Scientist: The target is a DUF1036 domain-containing protein from Actinomycetes, possibly just one domain of it: MQLHFRNNYGPRIWVSIMYYDPGCSAYGSPWATRGWWTIDYGGQAYVLNTNNRYAYFYAEAANGAVWAGQYGPIYVPQNAFNLCQNIGQTGARIVGLREVYIPSDVHTVNLT

The starting binder is a nanobody, numbered sequentially rather than by an antibody scheme: EVQLVESGGGLVQAGGSLRLSCVASGITIRYLLMAWYRQPPGNERDWVATIFGHSINYADSVKGRFTVSRDNAKNTLYLQMNSLEPEDTATYYCWDFFHDIWGQGTLVTVSS

Modelled complex:
Amino acid sequence: MQLHFRNNYGPRIWVSIMYYDPGCSAYGSPWATRGWWTIDYGGQAYVLNTNNRYAYFYAEAANGAVWAGQYGPIYVPQNAFNLCQNIGQTGARIVGLREVYIPSDVHTVNLT
Amino acid sequence: EVQLVESGGGLVQAGGSLRLSCVASGITIRYLLMAWYRQPPGNERDWVATIFGHSINYADSVKGRFTVSRDNAKNTLYLQMNSLEPEDTATYYCWDFFHDIWGQGTLVTVSS
């Protein structure tokens, strides 16, 4: 199943995700974090191919808008990252995640 | 302050069952990545299971015998252990992944 994000909001958006990765079990849990995808207005990013119908995300826009939720939280570094364990990093922020249900082989979250 | 308190351990015959509880305070576990670990006598802690959102994952050694559940109203995580084997003898811990907080542990002894 593929997960995509689309910027139908306006200003540039950056997206980070938390996703199921069974290879990460050796590091304490089967969950990984990854960021950042940069998505300009009208653009779309393919961020994940997964067998789990649930994934989690955080997004922020250049004008200060955020898409956050109660799940996690996670640390998000300023630079690009992909981590099996996301515990405390220098300069990282703590963000809460939104849950996404992936109902089909290709699913797009429309950020508005 | 986040605190985790395990209970329900004891002595049980091989083939028997136990249900462990982990009561959380100071945080709502509904949204957290939570885990069960175990430490056999004289050995390191081994991953048993995780729960995050709608996802529950098990170590191969316990699949089909152990079941994790969460009671959000009681803010409590459970581990139902069936078909217990002497190799399941360990101190069992619950773990809050993000806060890196462990309970005190509860001892399970499985006799032949």
């Amino acid at each position: 199943m593929q997960l995509h994000f689309r910027n139908n909001y306006g200003p540039r958006i950056w997206v980070s995700i938390m996703y199921y990765d069974p290879g990460c079990s050796a590091y304490g849990s089967p969950w990984a974090t990854r960021g950042w995808w940069t998505i300009d207005y009208g653009g779309q990013a393919y961020v994940l191919n997964t067998n789990n119908r649930y994934a989690y995300f955080y997004a922020e826009a250049a004008n200060g808008a955020v898409w956050a939720g109660q799940y996690g939280p996670i640390y998000v570094p300023q630079n690009a990252f992909n981590l099996c364990q996301n515990i405390g990093q220098t300069g990282a922020r703590i963000v809460g995640l939104r849950e996404v249900y992936i109902p089909s082989d290709v699913h797009t979250v429309n950020l508005t | 302050e986040v605190q985790l308190v395990e209970s329900g351990g004891g002595l049980v015959q091989a083939g028997g069952s136990l249900r462990l509880s982990c009561v959380a305070s100071g945080i709502t576990i509904r949204y957290l990545l939570m885990a069960w670990y175990r430490q056999p006598p004289g050995n390191e802690r081994d991953w048993v299971a995780t729960i995050f959102g709608h996802s529950i994952n098990y170590a191969d050694s316990v699949k089909g015998r152990f079941t994790v559940s969460r009671d959000n109203a009681k803010n409590t995580l459970y581990l139902q252990m069936n078909s217990l084997e002497p190799e399941d003898t360990a101190t069992y811990y619950c773990w809050d992944f993000f806060h890196d907080i462990w309970g005190q542990g509860t001892l399970v002894t499985v006799s032949s």

What is the site like?

Colleague: It is mostly strands and loops, rich in aromatic rings. The binder's CDR1 meets target Gln70 to Gly72 and Trp31. CDR2 lies against target Met18, Trp31, Tyr54 and Tyr56, and CDR3 reaches target Pro73 to Tyr75 and Ile94. Framework residues touch the target around Gly28 and Pro30. All structures and binding outcomes here are predictions, untested by experiment.

Scientist: What happens with F52H in CDR2, plus F97A and F98M in CDR3?

Colleague: The modelled interaction gets much weaker, and no reliable pose emerges. In the starting design, binder Phe52 sits among target Met18, Trp31, Tyr56, Tyr71 and Gly72, while binder Phe97 and Phe98 also press against the target. Losing so much aromatic surface probably hurts, though no single change can be blamed.

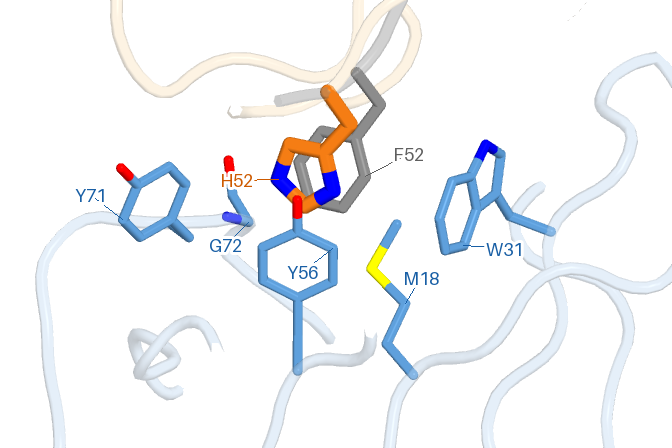
F52H beside target Met18, Trp31, Tyr56 and Tyr71, with the old side chain gray, the new one orange and target residues blue. Here and below, any dashes link polar atoms that lie close in one sampled model; the text counts only contacts that most of the models share.

Scientist: And G53T and S55D in CDR2, with F98I?

Colleague: Much weaker in the model. Binder Thr53 adds a hydrogen bond to target Tyr56, and binder Asp55 keeps the serine's contacts. But the smaller Ile98 lets go of target Ile74 and Ile94, and binder Phe52 loses target Tyr71. The new bond apparently cannot offset the lost packing.

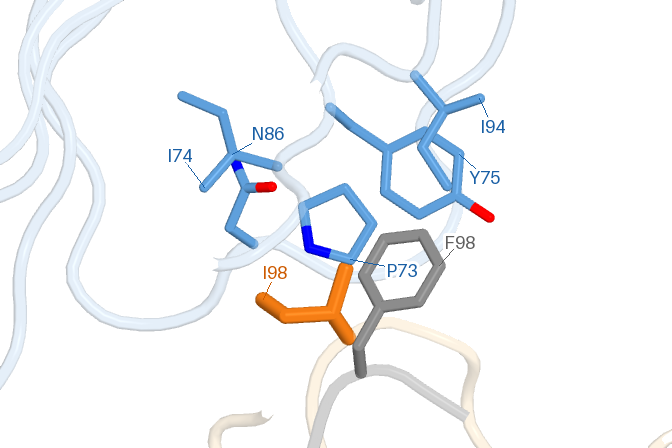
F98I with target Pro73, Ile74, Tyr75 and Ile94.

Scientist: Next is L33G in CDR1, with F97R and D100Q in CDR3.

Colleague: The modelled interaction weakens sharply, with no dependable placement. In the incumbent, our best design so far, binder Leu33 rests on target Ser29 and Trp31, and binder Phe97 on target Ser29 and Gln85. Glycine and arginine may be poor substitutes for that hydrophobic cover. Binder Asp100 has no steady contact to lose.

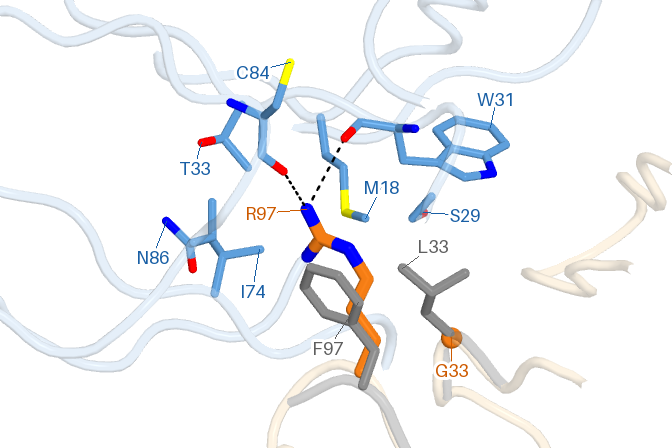
F97R and L33G near target Ser29, Trp31 and Asn86.

Scientist: How about G53E, F97G and F98N?

Colleague: That makes the modelled interaction far weaker. Binder Glu53 hydrogen-bonds to target Tyr71 but comes close to target Glu99, where like charges may repel. Binder Gly97 only grazes the target. Binder Asn98 bonds to the backbone of target Pro73, yet gives up the hydrophobic Ile74, Tyr75 and Ile94.

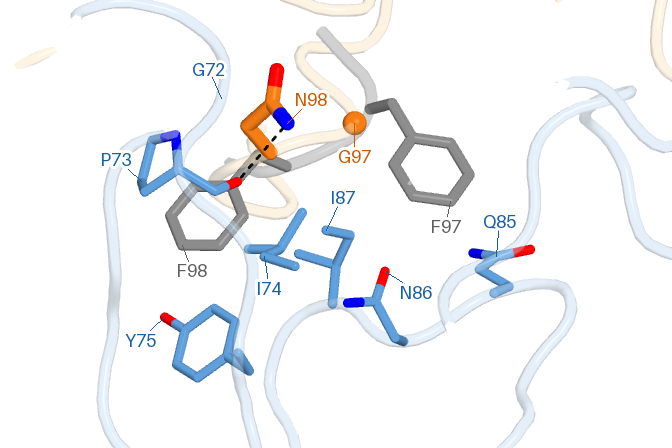
F98N and F97G with target Pro73, Ile74, Tyr75 and Ile87.

Scientist: What do Y31N in CDR1, G53D and F98L do?

Colleague: The modelled interaction is greatly weakened, and the pose is uncertain. The incumbent's Tyr31 lies on target Gln70 and Tyr71, a surface asparagine could hardly cover. Binder position 98 also loses its ring, and Asp53 could put another acid near target Glu99. Any of these might contribute.

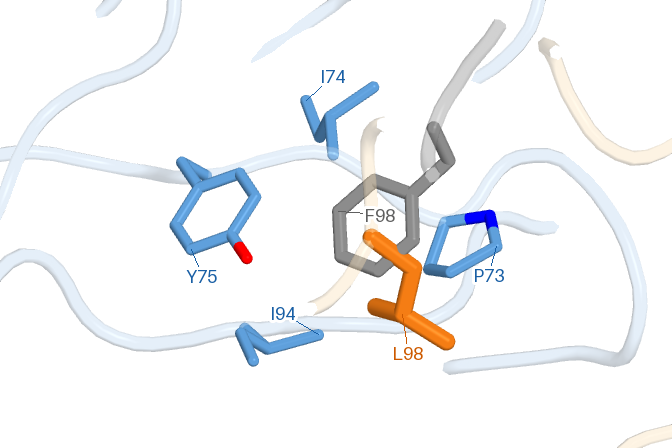
F98L with target Pro73, Ile74, Tyr75 and Ile94.

Scientist: Take S55V, F97L and D100N together.

Colleague: The modelled interaction gets stronger, and this becomes the incumbent. Binder Val55 trades a hydrogen bond to target Asn52 for packing against it. Binder Leu97 keeps target Ser29 but not Gln85, and binder Asn100 removes a charge without making steady contact. Elsewhere, binder Phe52 reaches the target's Leu97, and the backbone of binder His54 bonds to target Tyr56. CDR2 may be seated better, but I cannot say which change is responsible.

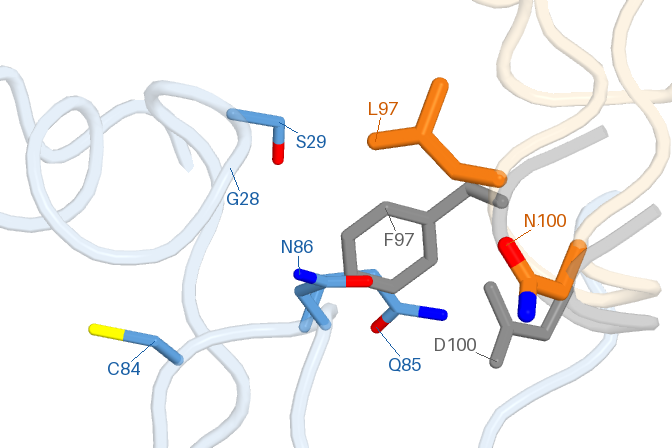
F97L and D100N near target Ser29, Gln85 and Asn86.

Scientist: From there, what about L33M, V55S and F98W?

Colleague: The modelled interaction becomes much weaker. The incumbent's Leu33 touches target Met18, Trp31 and Gln85, whereas methionine keeps only Trp31. Binder Ser55 restores the bond to target Asn52, and binder Trp98 covers the same residues as phenylalanine. The contacts just gained by binder Phe52 and His54 disappear.

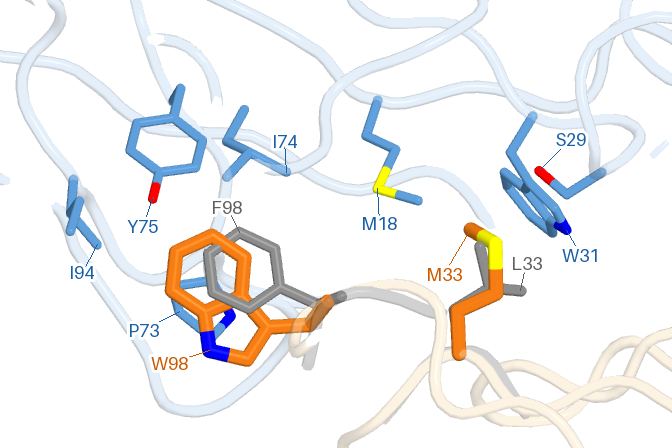
F98W and L33M with target Met18, Trp31, Pro73, Tyr75 and Ile94.

Scientist: Suppose V55S and F98W come with L97Q instead.

Colleague: Now the modelled interaction is stronger, and all three changes carry forward. Binder Ser55 and Trp98 make the same contacts as in the previous round. Binder Gln97 leaves target Ser29 and just brushes Asn86, while binder Trp95 in CDR3 picks up Ser29. The backbone of binder His54 now bonds to target Glu99 rather than Tyr56. The contrast between these rounds comes from keeping binder Leu33, adding Gln97, or both.

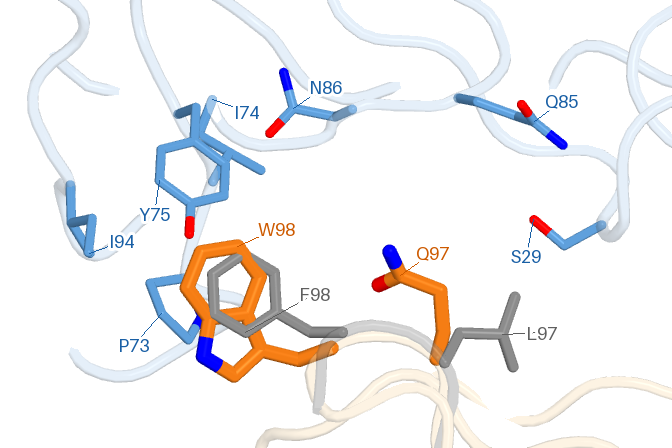
F98W and L97Q with target Ser29, Pro73, Ile74, Tyr75, Asn86 and Ile94.

Scientist: What comes of L33G, N57H in CDR2, and W98F?

Colleague: A far weaker modelled interaction. Binder Gly33 loses target Trp31, and binder Phe98 loses target Ile74. Binder His57 keeps target Tyr20 and adds Trp31 and a hydrogen bond to Asn52, so gains at one position evidently need not rescue the whole.

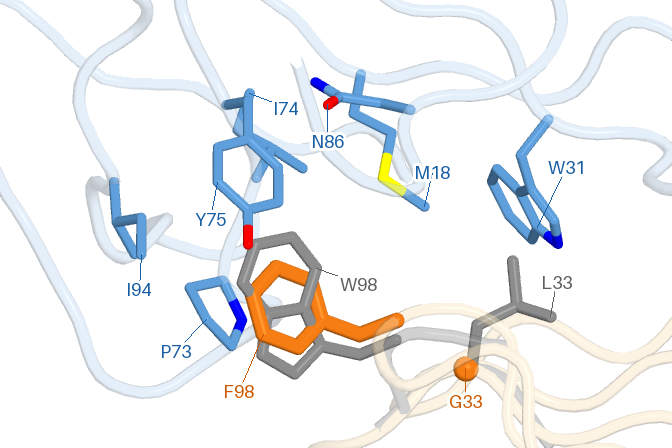
W98F and L33G with target Trp31, Pro73, Ile74, Tyr75 and Ile94.

Scientist: And Y31E, F52Y and S55A?

Colleague: The modelled interaction weakens greatly, leaving no trustworthy pose. Glutamate replaces the ring lying on target Gln70 and Tyr71, and alanine cannot supply the serine's bond to target Asn52. Tyrosine at binder position 52 adds a hydroxyl that its largely hydrophobic surroundings may not accommodate.

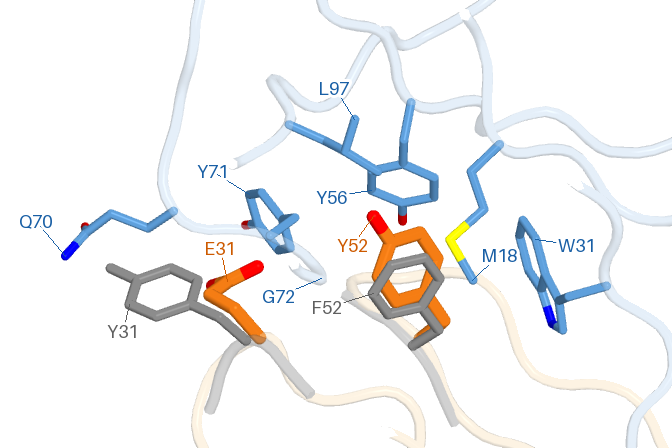
F52Y and Y31E laid onto the earlier design's pose, with target Met18, Trp31, Tyr56, Gln70 and Tyr71.

Scientist: How do Y31F and L32H in CDR1 fare with T50S in CDR2?

Colleague: The modelled interaction is essentially unchanged, so the incumbent stays. Binder Phe31 loses the side-chain hydrogen bond to target Gln70 but keeps the packing and the backbone bond to target Gly72. That suggests the ring matters more than the hydroxyl. Binder His32, like leucine, hardly reaches the target, and binder Ser50 exchanges packing on target Pro30 for a bond to Trp31.

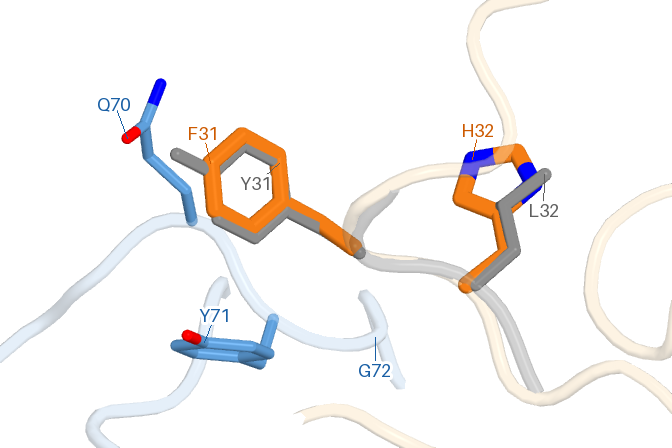
Y31F and L32H with target Gln70, Tyr71 and Gly72.

Scientist: What about L33Y, with G53R and H54D in CDR2?

Colleague: The modelled interaction is much weaker, and the binder cannot be placed with confidence. The incumbent's His54 rests on target Tyr54 and hydrogen-bonds to target Glu99 through both side chain and backbone. Aspartate there would face a like charge. Binder Tyr33 and Arg53 also add bulk that may not fit.

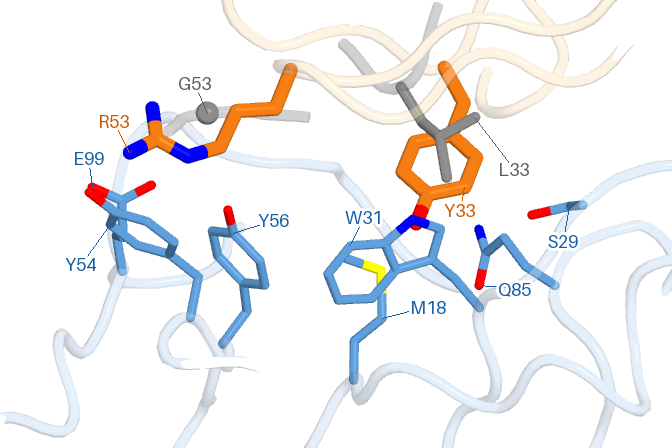
L33Y and G53R with target Met18, Trp31, Tyr54, Tyr56 and Glu99.

Scientist: Consider L33M, with I56P and N57H in CDR2.

Colleague: This weakens the modelled interaction considerably. Binder Met33 adds target Ser29, and binder His57 adds target Pro30 and Trp31. Binder position 56 has no steady contact before or after. However, backbone bonds from binder Phe52 to target Tyr56 and from binder His54 to target Glu99 vanish. Proline may distort CDR2, although Met33 and His57 have each appeared in another weakened design.

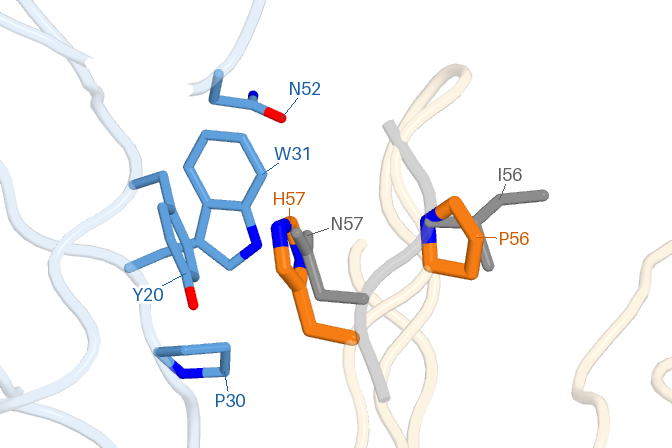
N57H and I56P with target Tyr20, Pro30, Trp31 and Asn52.

Scientist: What is the effect of T28D and Y31W in CDR1, with I56L?

Colleague: The modelled interaction gets stronger, giving a new incumbent. The binder's Trp31 keeps the packing on target Gln70 and Tyr71 and the backbone bond to Gly72, though it loses the bond to Gln70. Binder positions 28 and 56 remain without steady contacts, while binder Asn57 gains a hydrogen bond to target Asn52. The broader ring may help, but its effect is not isolated.

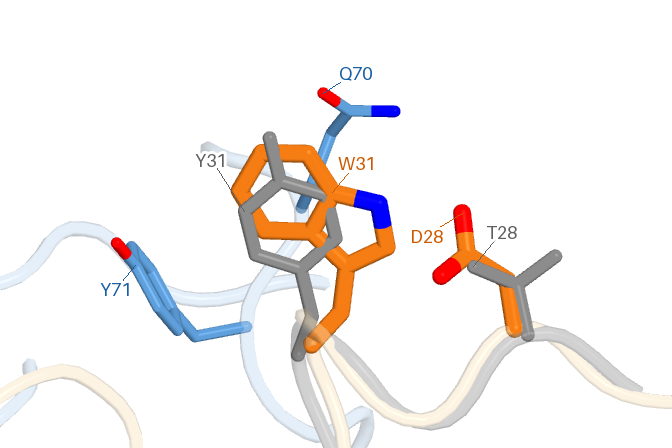
Y31W and T28D with target Gln70 and Tyr71.

Scientist: Then L32D, G53A and S55K?

Colleague: Far weaker as modelled, with no convincing pose. The incumbent's Ser55 fits against target Trp31 and Tyr54 and bonds to Asn52, a spot where lysine may be too long. Binder Leu32 and Gly53 only skim the target, so contacts say little about them. Glycine might permit a loop shape that even alanine disfavors.

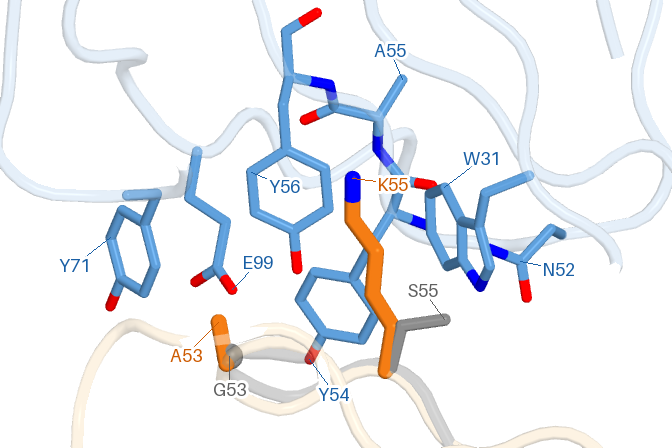
S55K and G53A laid onto the earlier design's pose, with target Trp31, Asn52, Tyr54, Tyr56 and Glu99.

Scientist: What happens with R30N in CDR1, F52Y and G53Q?

Colleague: The modelled interaction gets much weaker, and the pose is again unresolved. Binder Arg30 has only a glancing contact with target Tyr71. I suspect the other changes more, since a hydroxyl at binder position 52 and a side chain at 53 could crowd target Tyr56 and Tyr71.

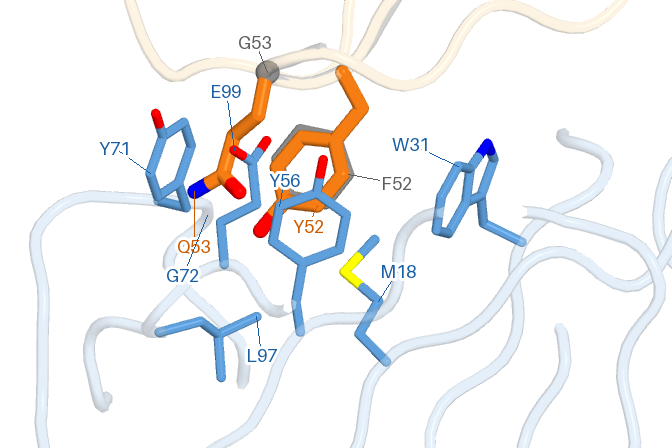
F52Y and G53Q laid onto the earlier design's pose, with target Met18, Trp31, Tyr56, Tyr71 and Glu99.

Scientist: And T50P, F52W and S55P, all in CDR2?

Colleague: They leave the modelled interaction far weaker, without a credible pose. Prolines remove the hydroxyls of binder Thr50 and Ser55, residues that in the incumbent bond to target Trp31 and Asn52 respectively. They also constrain the backbone, and tryptophan may overfill the space around binder Phe52.

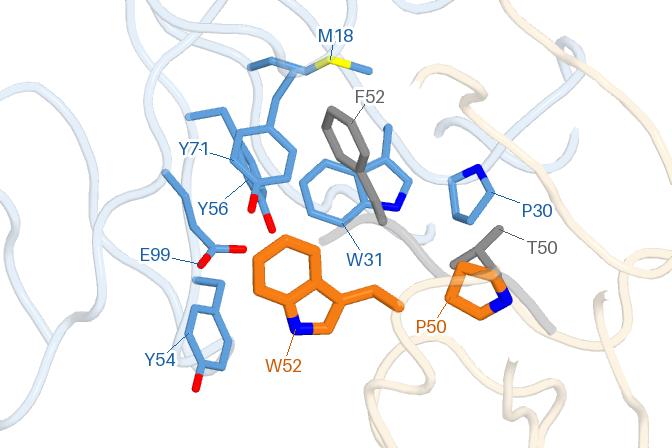
F52W and T50P laid onto the earlier design's pose, with target Met18, Pro30, Trp31, Tyr56 and Tyr71.

Scientist: Which design is best overall?

Colleague: The one carrying T28D, Y31W, I56L, F97Q, F98W and D100N, with binder position 55 back at serine. Its modelled interaction is much stronger than the starting design's, and its interface is confidently predicted: EVQLVESGGGLVQAGGSLRLSCVASGIDIRWLLMAWYRQPPGNERDWVATIFGHSLNYADSVKGRFTVSRDNAKNTLYLQMNSLEPEDTATYYCWDQWHNIWGQGTLVTVSS

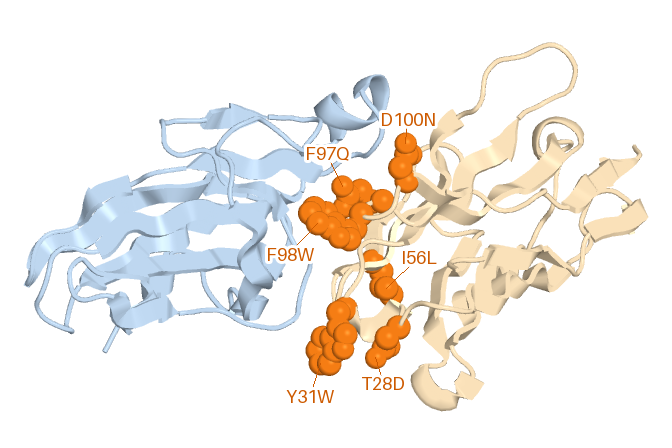
The final complex, with the target pale blue, the binder pale orange and side chains that differ from the start as orange spheres.

Scientist: So what does this target want from a binder?

Colleague: The predictions favor aromatic side chains at three binder positions: tryptophan at 31 against target Gln70 and Tyr71, phenylalanine at 52 among target Met18, Trp31, Tyr56 and Tyr71, and tryptophan at 98 over target Pro73 to Tyr75 and Ile94. They also favor keeping binder Leu33 on target Trp31, and Gly53 in CDR2.

Polar contacts surround that core. Binder His54 bonds to target Glu99, Ser55 and Asn57 to target Asn52, and Thr50 to target Trp31. In the framework, binder Tyr37 bonds to the backbone of target Gly28, and Trp47 lies on target Tyr20, Ser25 and Pro30. Binder position 97 needs no ring, accepting leucine or glutamine.

The predictions argue against losing the ring at binder position 31 or 98, replacing Leu33, Phe52 or Gly53, placing acids near target Glu99, or putting prolines in CDR2. Because changes always come in groups, these are recurring patterns rather than proven effects of single residues.